# A minibinder against a SnoaL-like domain-containing protein

A loop phenylalanine supplied the only aromatic ring at this site on a SnoaL-like domain-containing protein from Actinomycetes, beside helices bearing leucine, valine and polar side chains.

Target sequence: MSTVERFRAAVEARDLAAFDELFSPDVRFFSPVKFTPFTGASAVRGLLAVLLRTFEEFQYVGQLAGEAAIDAGRQTESHLLIFRATVRGRQIHGIDLLQLGADGLVEEFTVMVRPLSAVTTLSEAVLAGLTAAETPQ

Starting 69-residue minibinder: MSKKERKEKERLAKKIEKALDKQEKKHKEGKYSHVSPSWLKKIRKIIEKFKKTKKASILALEYILGILQ

Predicted structure:
């Protein structure tokens, strides 16, 4: 299975361990709520754990593939996974942009969400999830 | 918790407090803030709890800072 097929399957199965083999160690995650990325596979896995618990009725409804520049400007294999979900009763339209390195690992992962009210609700729900899980690791 | 990790958490908490002050000032002056007053109160409680207990992940602190900027 391709990296993108494995990513999609991991999300649909809510299988956090499967992500451990998909991300570059230096992966950058661009969230819809802040401009600067979260960096590192460990940070991204922690965010995915919260995101998978936060999205309700999550469904991928399509995908596109092509080439596009990463933040640093290099063109790379790029995949858009188009999704629908709800968070606390708010309907969400979203995309997951996965951009792969030469080794086939995800180097950049960007989530974009609309509309503004859904972004706001998502931001609050994710913070609650992050703070509820605060135990010294 | 490592000394490096503690220093990073303290650095983030200071940045968060500055960002909170900025957004709270906008509200006092009647200016637009993308963060509601009730949300700012919740975030300030979280930071005050962190300062007492030291129980917050770097990920949560980075997320909070991102919301405020």
């Amino acid at each position: 299975m391709s990296t993108v097929e494995r990513f999609r399957a991991a999300v649909e199965a809510r299988d956090l361990a499967a992500f451990d083999e998909l991300f570059s160690p230096d992966v950058r995650f661009f969230s819809p709520v802040k401009f600067t990325p979260f960096t590192g596979a460990s940070a991204v896995r922690g965010l995915l754990a919260v995101l998978l618990r936060t999205f309700e009725e999550f469904q991928y409804v399509g995908q596109l593939a092509g080439e596009a520049a990463i933040d640093a400007g290099r063109q790379t294999e790029s995949h858009l996974l188009i999704f629908r979900a709800t968070v606390r009763g708010r309907q969400i339209h979203g995309i997951d942009l996965l951009q792969l390195g030469a080794d086939g690992l995800v180097e950049e992962f960007t989530v974009m969400v609309r509309p503004l009210s859904a972004v706001t609700t998502l931001s609050e729900a994710v913070l609650a999830g992050l703070t509820a899980a605060e135990t010294p690791q | 918790m490592s000394k490096k990790e503690r220093k990073e958490k303290e650095r983030l908490a200071k940045k968060i407090e500055k960002a909170l002050d900025k957004q709270e000032k906008k509200h006092k002056e009647g200016k637009y803030s993308h963060v509601s007053p009730s949300w700012l109160k919740k975030i300030r409680k979280i930071i005050e709890k962190f300062k007492k207990t030291k129980k917050a992940s770097i990920l949560a602190l980075e997320y909070i800072l991102g919301i405020l900027q």

That phenylalanine, target F38, met L59 and Y63 of binder helix 3. Target L127 lay against binder Y63 and I64, and against W39 and I46 of binder helix 2.

All structures and binding effects here were computed, not measured. Each mutant was compared with the template, the best design up to that point.

## I46V+A56L+L59V+Y63F

With I46V+A56L+L59V+Y63F, predicted affinity improved over the starting design. Binder V46 kept target T131 but released L127, while loop residue L56 reached target T131 and E134. Binder V59 exchanged target G46 and L130 for A43, and binder A60 picked up L130. Binder F63 kept the tyrosine's neighbours without its hydrogen bond to the target S123 backbone. No substitution could be credited alone, and all were carried forward.

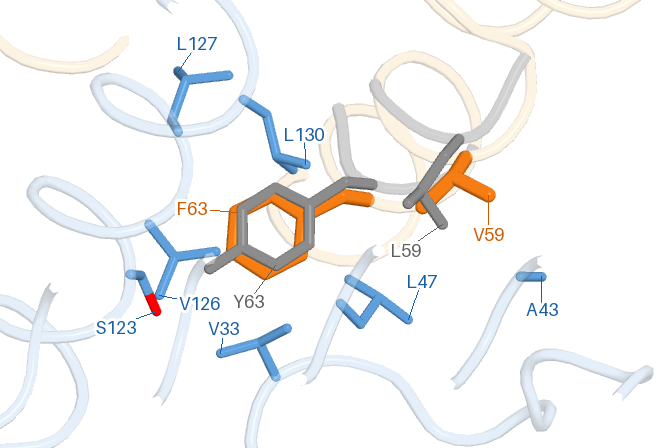
Y63F and L59V near target V33, A43, L47 and L127, with old side chains gray, new ones orange and target residues blue. Throughout, dashed lines are the polar contacts of just the one model drawn; only those that persist from model to model count as bonds in the text.

## S57Y

S57Y seemed to hurt predicted binding. In this binder loop, serine had only grazed target E134, whereas tyrosine rested against it and added a backbone hydrogen bond. These contacts did not explain the decline, and S57 stayed.

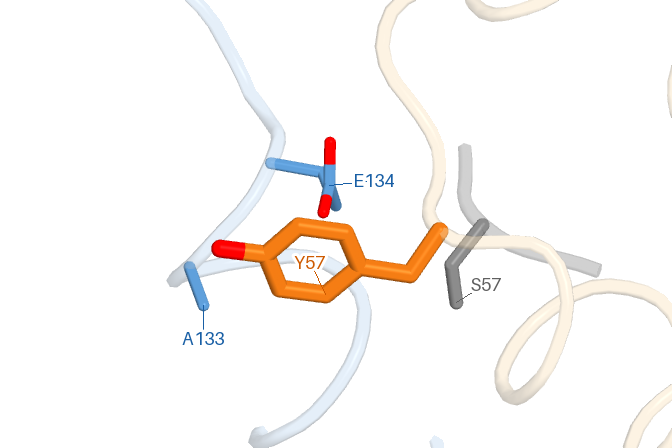
S57Y beside target A133 and E134.

## W39Y

The binder received W39Y, and the predicted outcome was a large improvement. Both rings lay against target S123, E124 and L127, but tyrosine also hydrogen-bonded to the S123 side chain and the backbone of S123 and E124. Its hydroxyl probably anchored helix 2 while the ring preserved the packing. This mutant became the template.

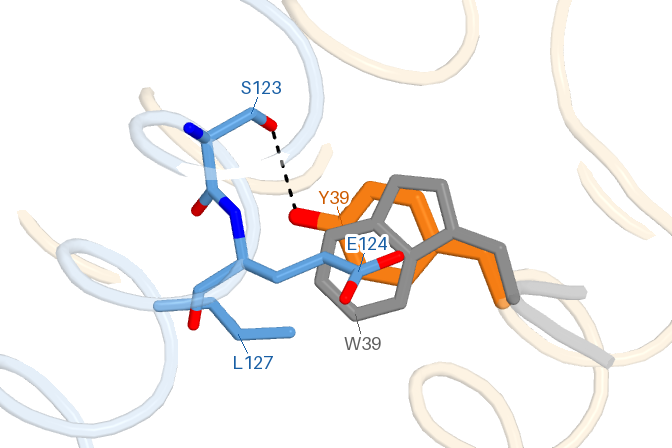
W39Y with target S123, E124 and L127.

## V59L

With V59L, predicted affinity was about that of the template. The longer side chain kept target F38, A43 and L47 and also reached G46 and L130. Valine apparently filled this patch well enough, and it was kept.

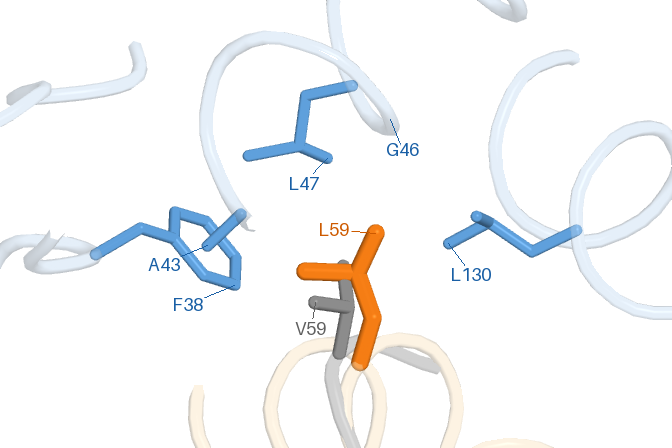
V59L among target F38, A43, G46, L47 and L130.

## Y39L+F63Y

Y39L+F63Y appeared to weaken modelled binding. Binder L39 touched only target E124 and lacked the tyrosine's hydrogen bonds. Binder Y63 regained its bond to the target S123 backbone, while binder L56 lost target E134. The restored bond apparently could not offset the losses, and neither substitution was kept.

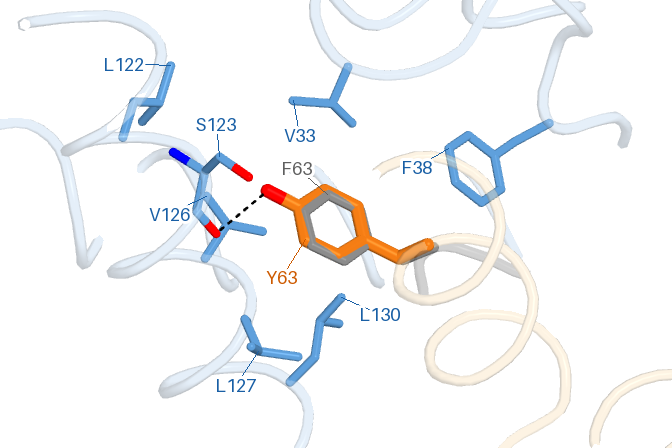
F63Y with target V33, F38, S123 and L127.

## F63L

F63L was introduced, and the predicted result was a decline in binding. Leucine still met target F38, V126, L127 and L130 but no longer V33 or S123, and binder V46 lost target T131. The broad ring probably spanned this hydrophobic patch better, so F63 remained.

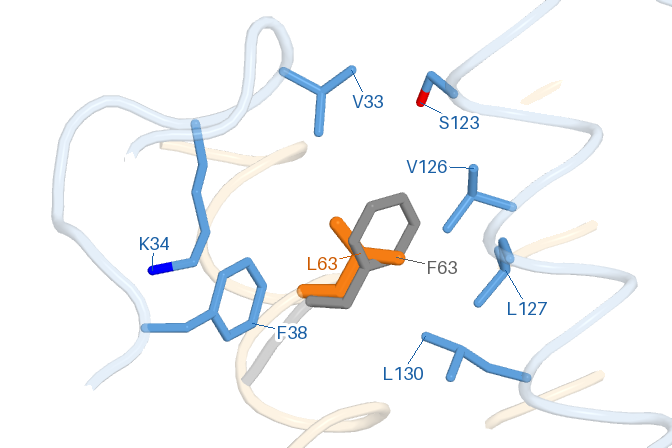
F63L among target V33, F38, S123, V126, L127 and L130.

## Y39F+E62K

With Y39F+E62K, predicted affinity fell below the template's. Binder F39 preserved the ring contacts but had no hydroxyl for hydrogen bonding. Binder E62 had leaned on target F38, whereas K62 only brushed F38 and K34. The missing hydroxyl was a plausible cause, though the lysine could have contributed. The template stood.

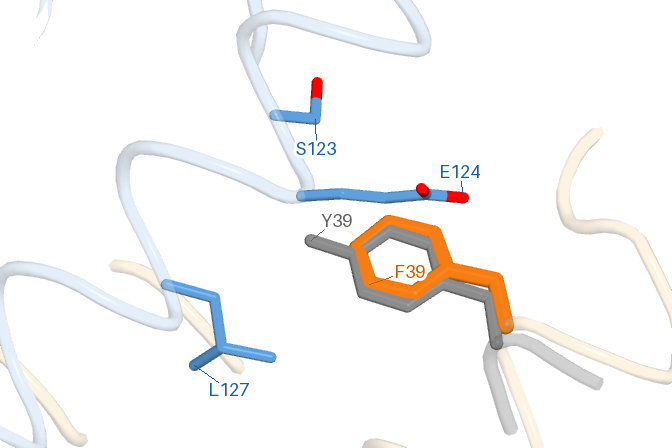
Y39F against target S123, E124 and L127.

## K55H

K55H seemed not to matter for predicted binding. Histidine in this binder loop settled against target E134 and P136, which lysine had only skimmed. Closer contact at this edge apparently offered little, and K55 stayed.

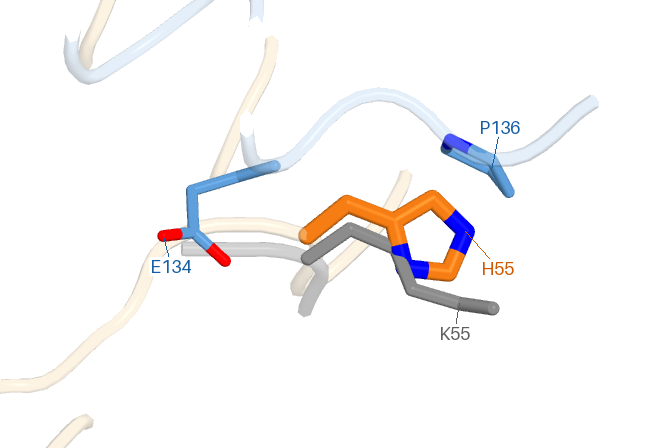
K55H beside target E134 and P136.

## Y39R+I43D+E62W+F63V

The binder received Y39R+I43D+E62W+F63V, and predicted binding declined sharply. The mutant could not be placed reliably, leaving its contacts unknown. It removed the rings at binder positions 39 and 63 and put a charge where binder I43 had grazed target L127, any of which might have been costly. It was discarded.

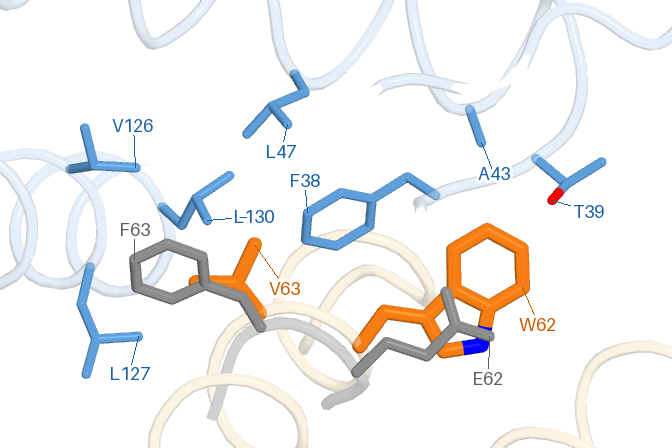
F63V and E62W with target F38, A43, L47 and L127.

## Y39W+V59I+A60K+E62L

With Y39W+V59I+A60K+E62L, predicted affinity dropped far below the template's, and no dependable binding geometry emerged. Tryptophan reversed the earlier gain at binder position 39, and lysine may have fitted poorly where the small A60 had met target L130. The effects were inseparable, and no substitution was retained.

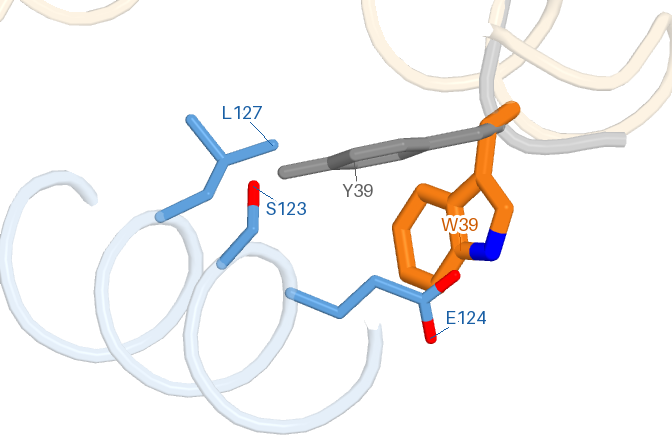
Y39W, laid onto the earlier design's pose, with target S123, E124 and L127.

## G66E

G66E seemed to hurt predicted binding severely. This helix 3 glycine had scarcely touched target V33 and K34. Glutamate formed a salt bridge with target K34 and hydrogen bonds with F35 and T36. However, binder V59 lost target A43 and L47, and binder Y39 lost its bond to the target E124 backbone. Accommodating the larger residue probably shifted the binder off more valuable contacts. G66 stayed.

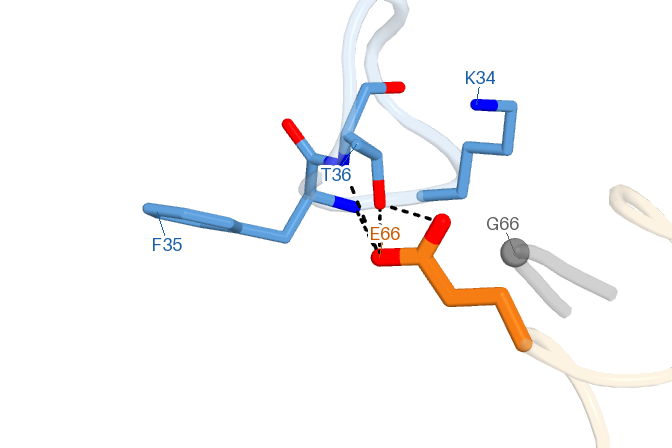
G66E with target K34, F35 and T36.

## S36P+I67V

S36P+I67V was introduced, and the predicted outcome was an improvement. Binder P36 rested on target T120, where serine had no lasting contact, and may have stiffened its loop. Binder V67 settled against target V33, which isoleucine had only brushed. The gain came although binder Y39 lost its bond to the target E124 backbone and binder K42 approached the like-charged target R88. Both substitutions entered the template, their separate shares unknown.

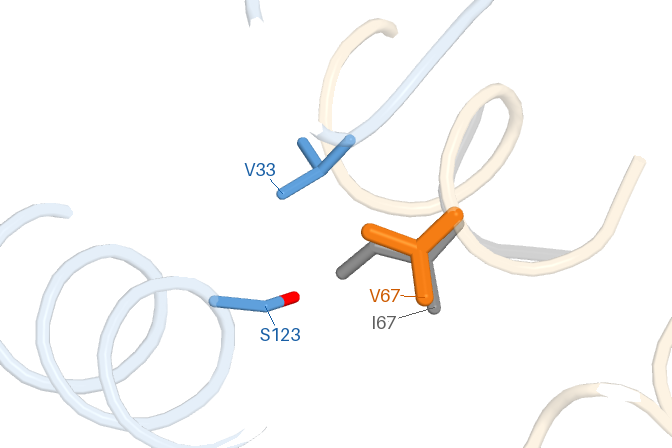
I67V beside target V33 and S123.

## Y39N+S57V+A60I+E62P

With Y39N+S57V+A60I+E62P, predicted affinity was greatly diminished, and the binder's placement became uncertain. Losing the Y39 ring, crowding target L130 with isoleucine and putting proline within helix 3 were all possible causes. The template was unchanged.

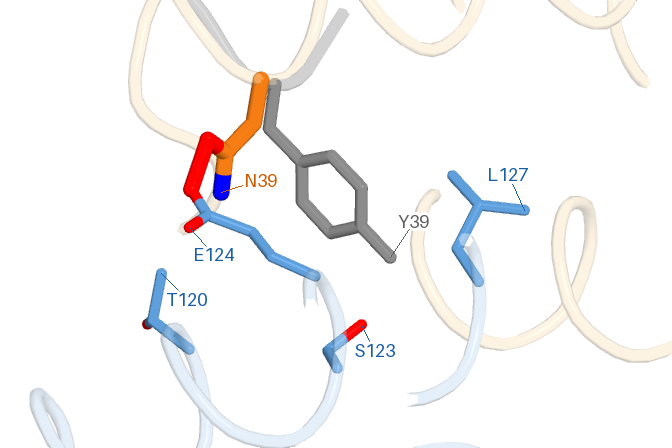
Y39N with target T120, S123, E124 and L127.

## Y32K+Y39L+V59L+F63Y

Y32K+Y39L+V59L+F63Y appeared to damage modelled binding badly. Binder position 32 had no stable target contact before or after, and L39 kept only target E124. Binder L59 reached target G46 and L130, while binder Y63 and S38 hydrogen-bonded to target S123 and E124, respectively. These additions apparently could not replace Y39, though the contacts left the size of the drop unexplained. The mutant was set aside.

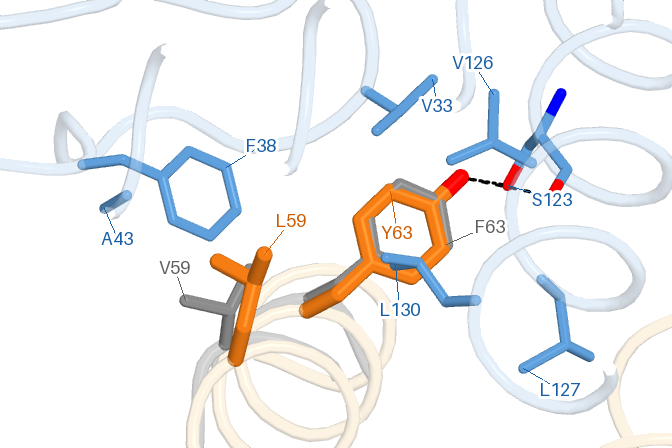
F63Y and V59L among target F38, A43, S123 and L130.

## Y39L

Y39L was made alone, and predicted binding declined. Leucine kept target E124 but lost L127 and all contact with S123, including the hydrogen bonds. This suggested that it had contributed to the earlier declines involving Y39L, and that hydrophobicity was insufficient here. Y39 remained.

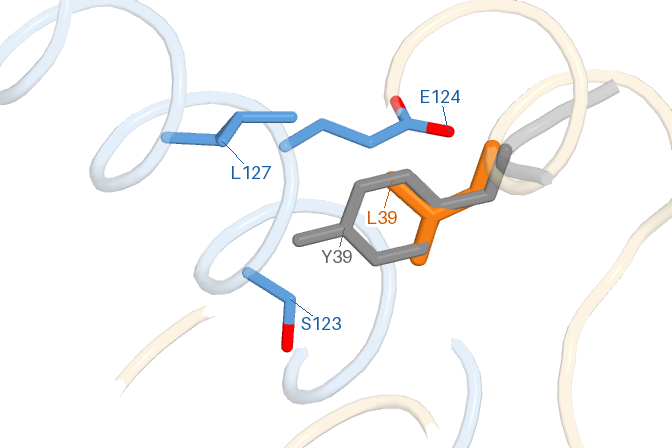
Y39L against target S123, E124 and L127.

## P36G+I43A+V46I+S57Q

With P36G+I43A+V46I+S57Q, predicted affinity fell steeply. Binder I46 regained target L127, but binder G36, A43 and Q57 made no lasting contact. Although unchanged, binder Y39 lost its hydrogen bonds to target S123, and binder V59 lost target A43. A looser loop or reduced bulk in helix 2 may have unseated the tyrosine. Nothing was carried forward.

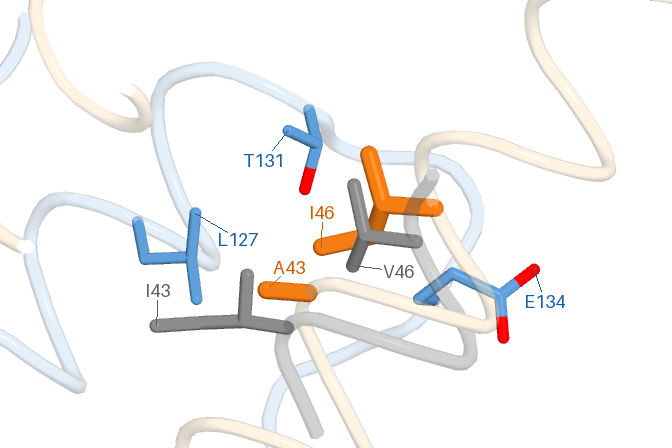
V46I and I43A near target L127, T131 and E134.

## Y39K+S57A+F63Y+I64V

Y39K+S57A+F63Y+I64V seemed to hurt computed binding greatly. Binder K39 and Y63 both hydrogen-bonded to target S123, but the ring packing at position 39 vanished. Binder A57 had no stable contact, V64 only grazed target L127, and binder V67 left target V33. Gains elsewhere, including a salt bridge from binder K49 to target E134, apparently could not repay the lost packing. The template stood.

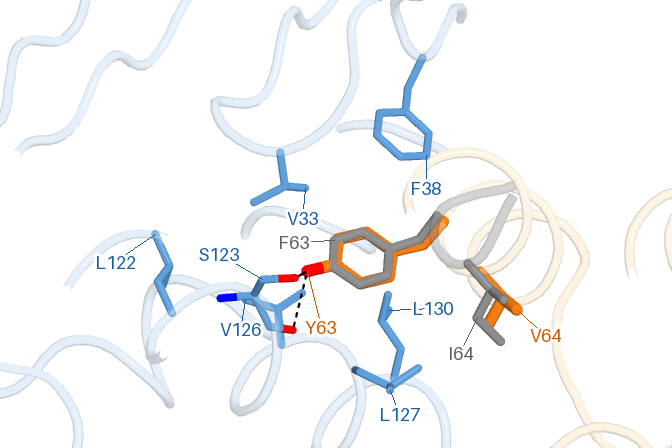
F63Y and I64V with target V33, F38, S123 and L127.

## The resulting design

The best design was the S36P+I67V mutant, which also carried W39Y+I46V+A56L+L59V+Y63F. It was predicted to bind far better than the start, with a confidently modelled interface.

Final sequence: MSKKERKEKERLAKKIEKALDKQEKKHKEGKYSHVPPSYLKKIRKVIEKFKKTKKLSIVALEFILGVLQ

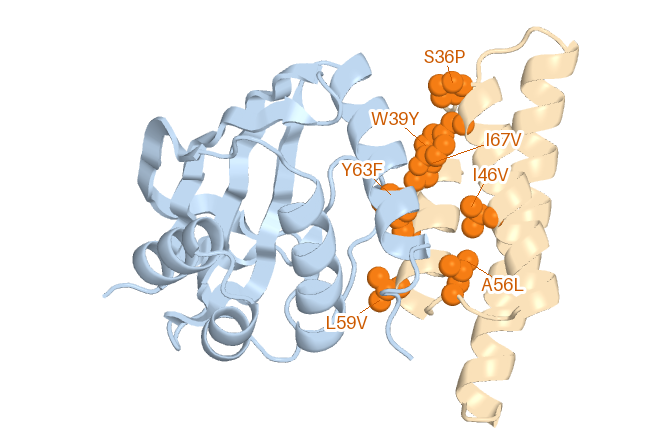
The final complex, with the target pale blue, the binder pale orange and side chains that differ from the start as orange spheres.

## What the predictions favored

The predictions favored two aromatic anchors on the binder. Position 39 preferred tyrosine, whose ring lay against target E124 and L127 while it hydrogen-bonded to S123. Position 63 preferred phenylalanine to leucine for spanning target V33, F38, V126, L127 and L130; tyrosine there was never tested alone.

Nonpolar binder residues surrounded these anchors: valine or leucine at 59 against target F38, A43 and L47, A60 against target L130, and I64 against target L127. Binder P36, V46, L56 and V67 extended this surface, although each arrived only in combination.

The predictions disfavored replacing either anchor or putting glutamate in place of binder G66, and combinations with proline in helix 3 or charge at binder positions 43 or 60 also fared poorly. Extra contacts near target E134 brought no evident benefit, and new polar bonds did not rescue mutants that gave up central packing.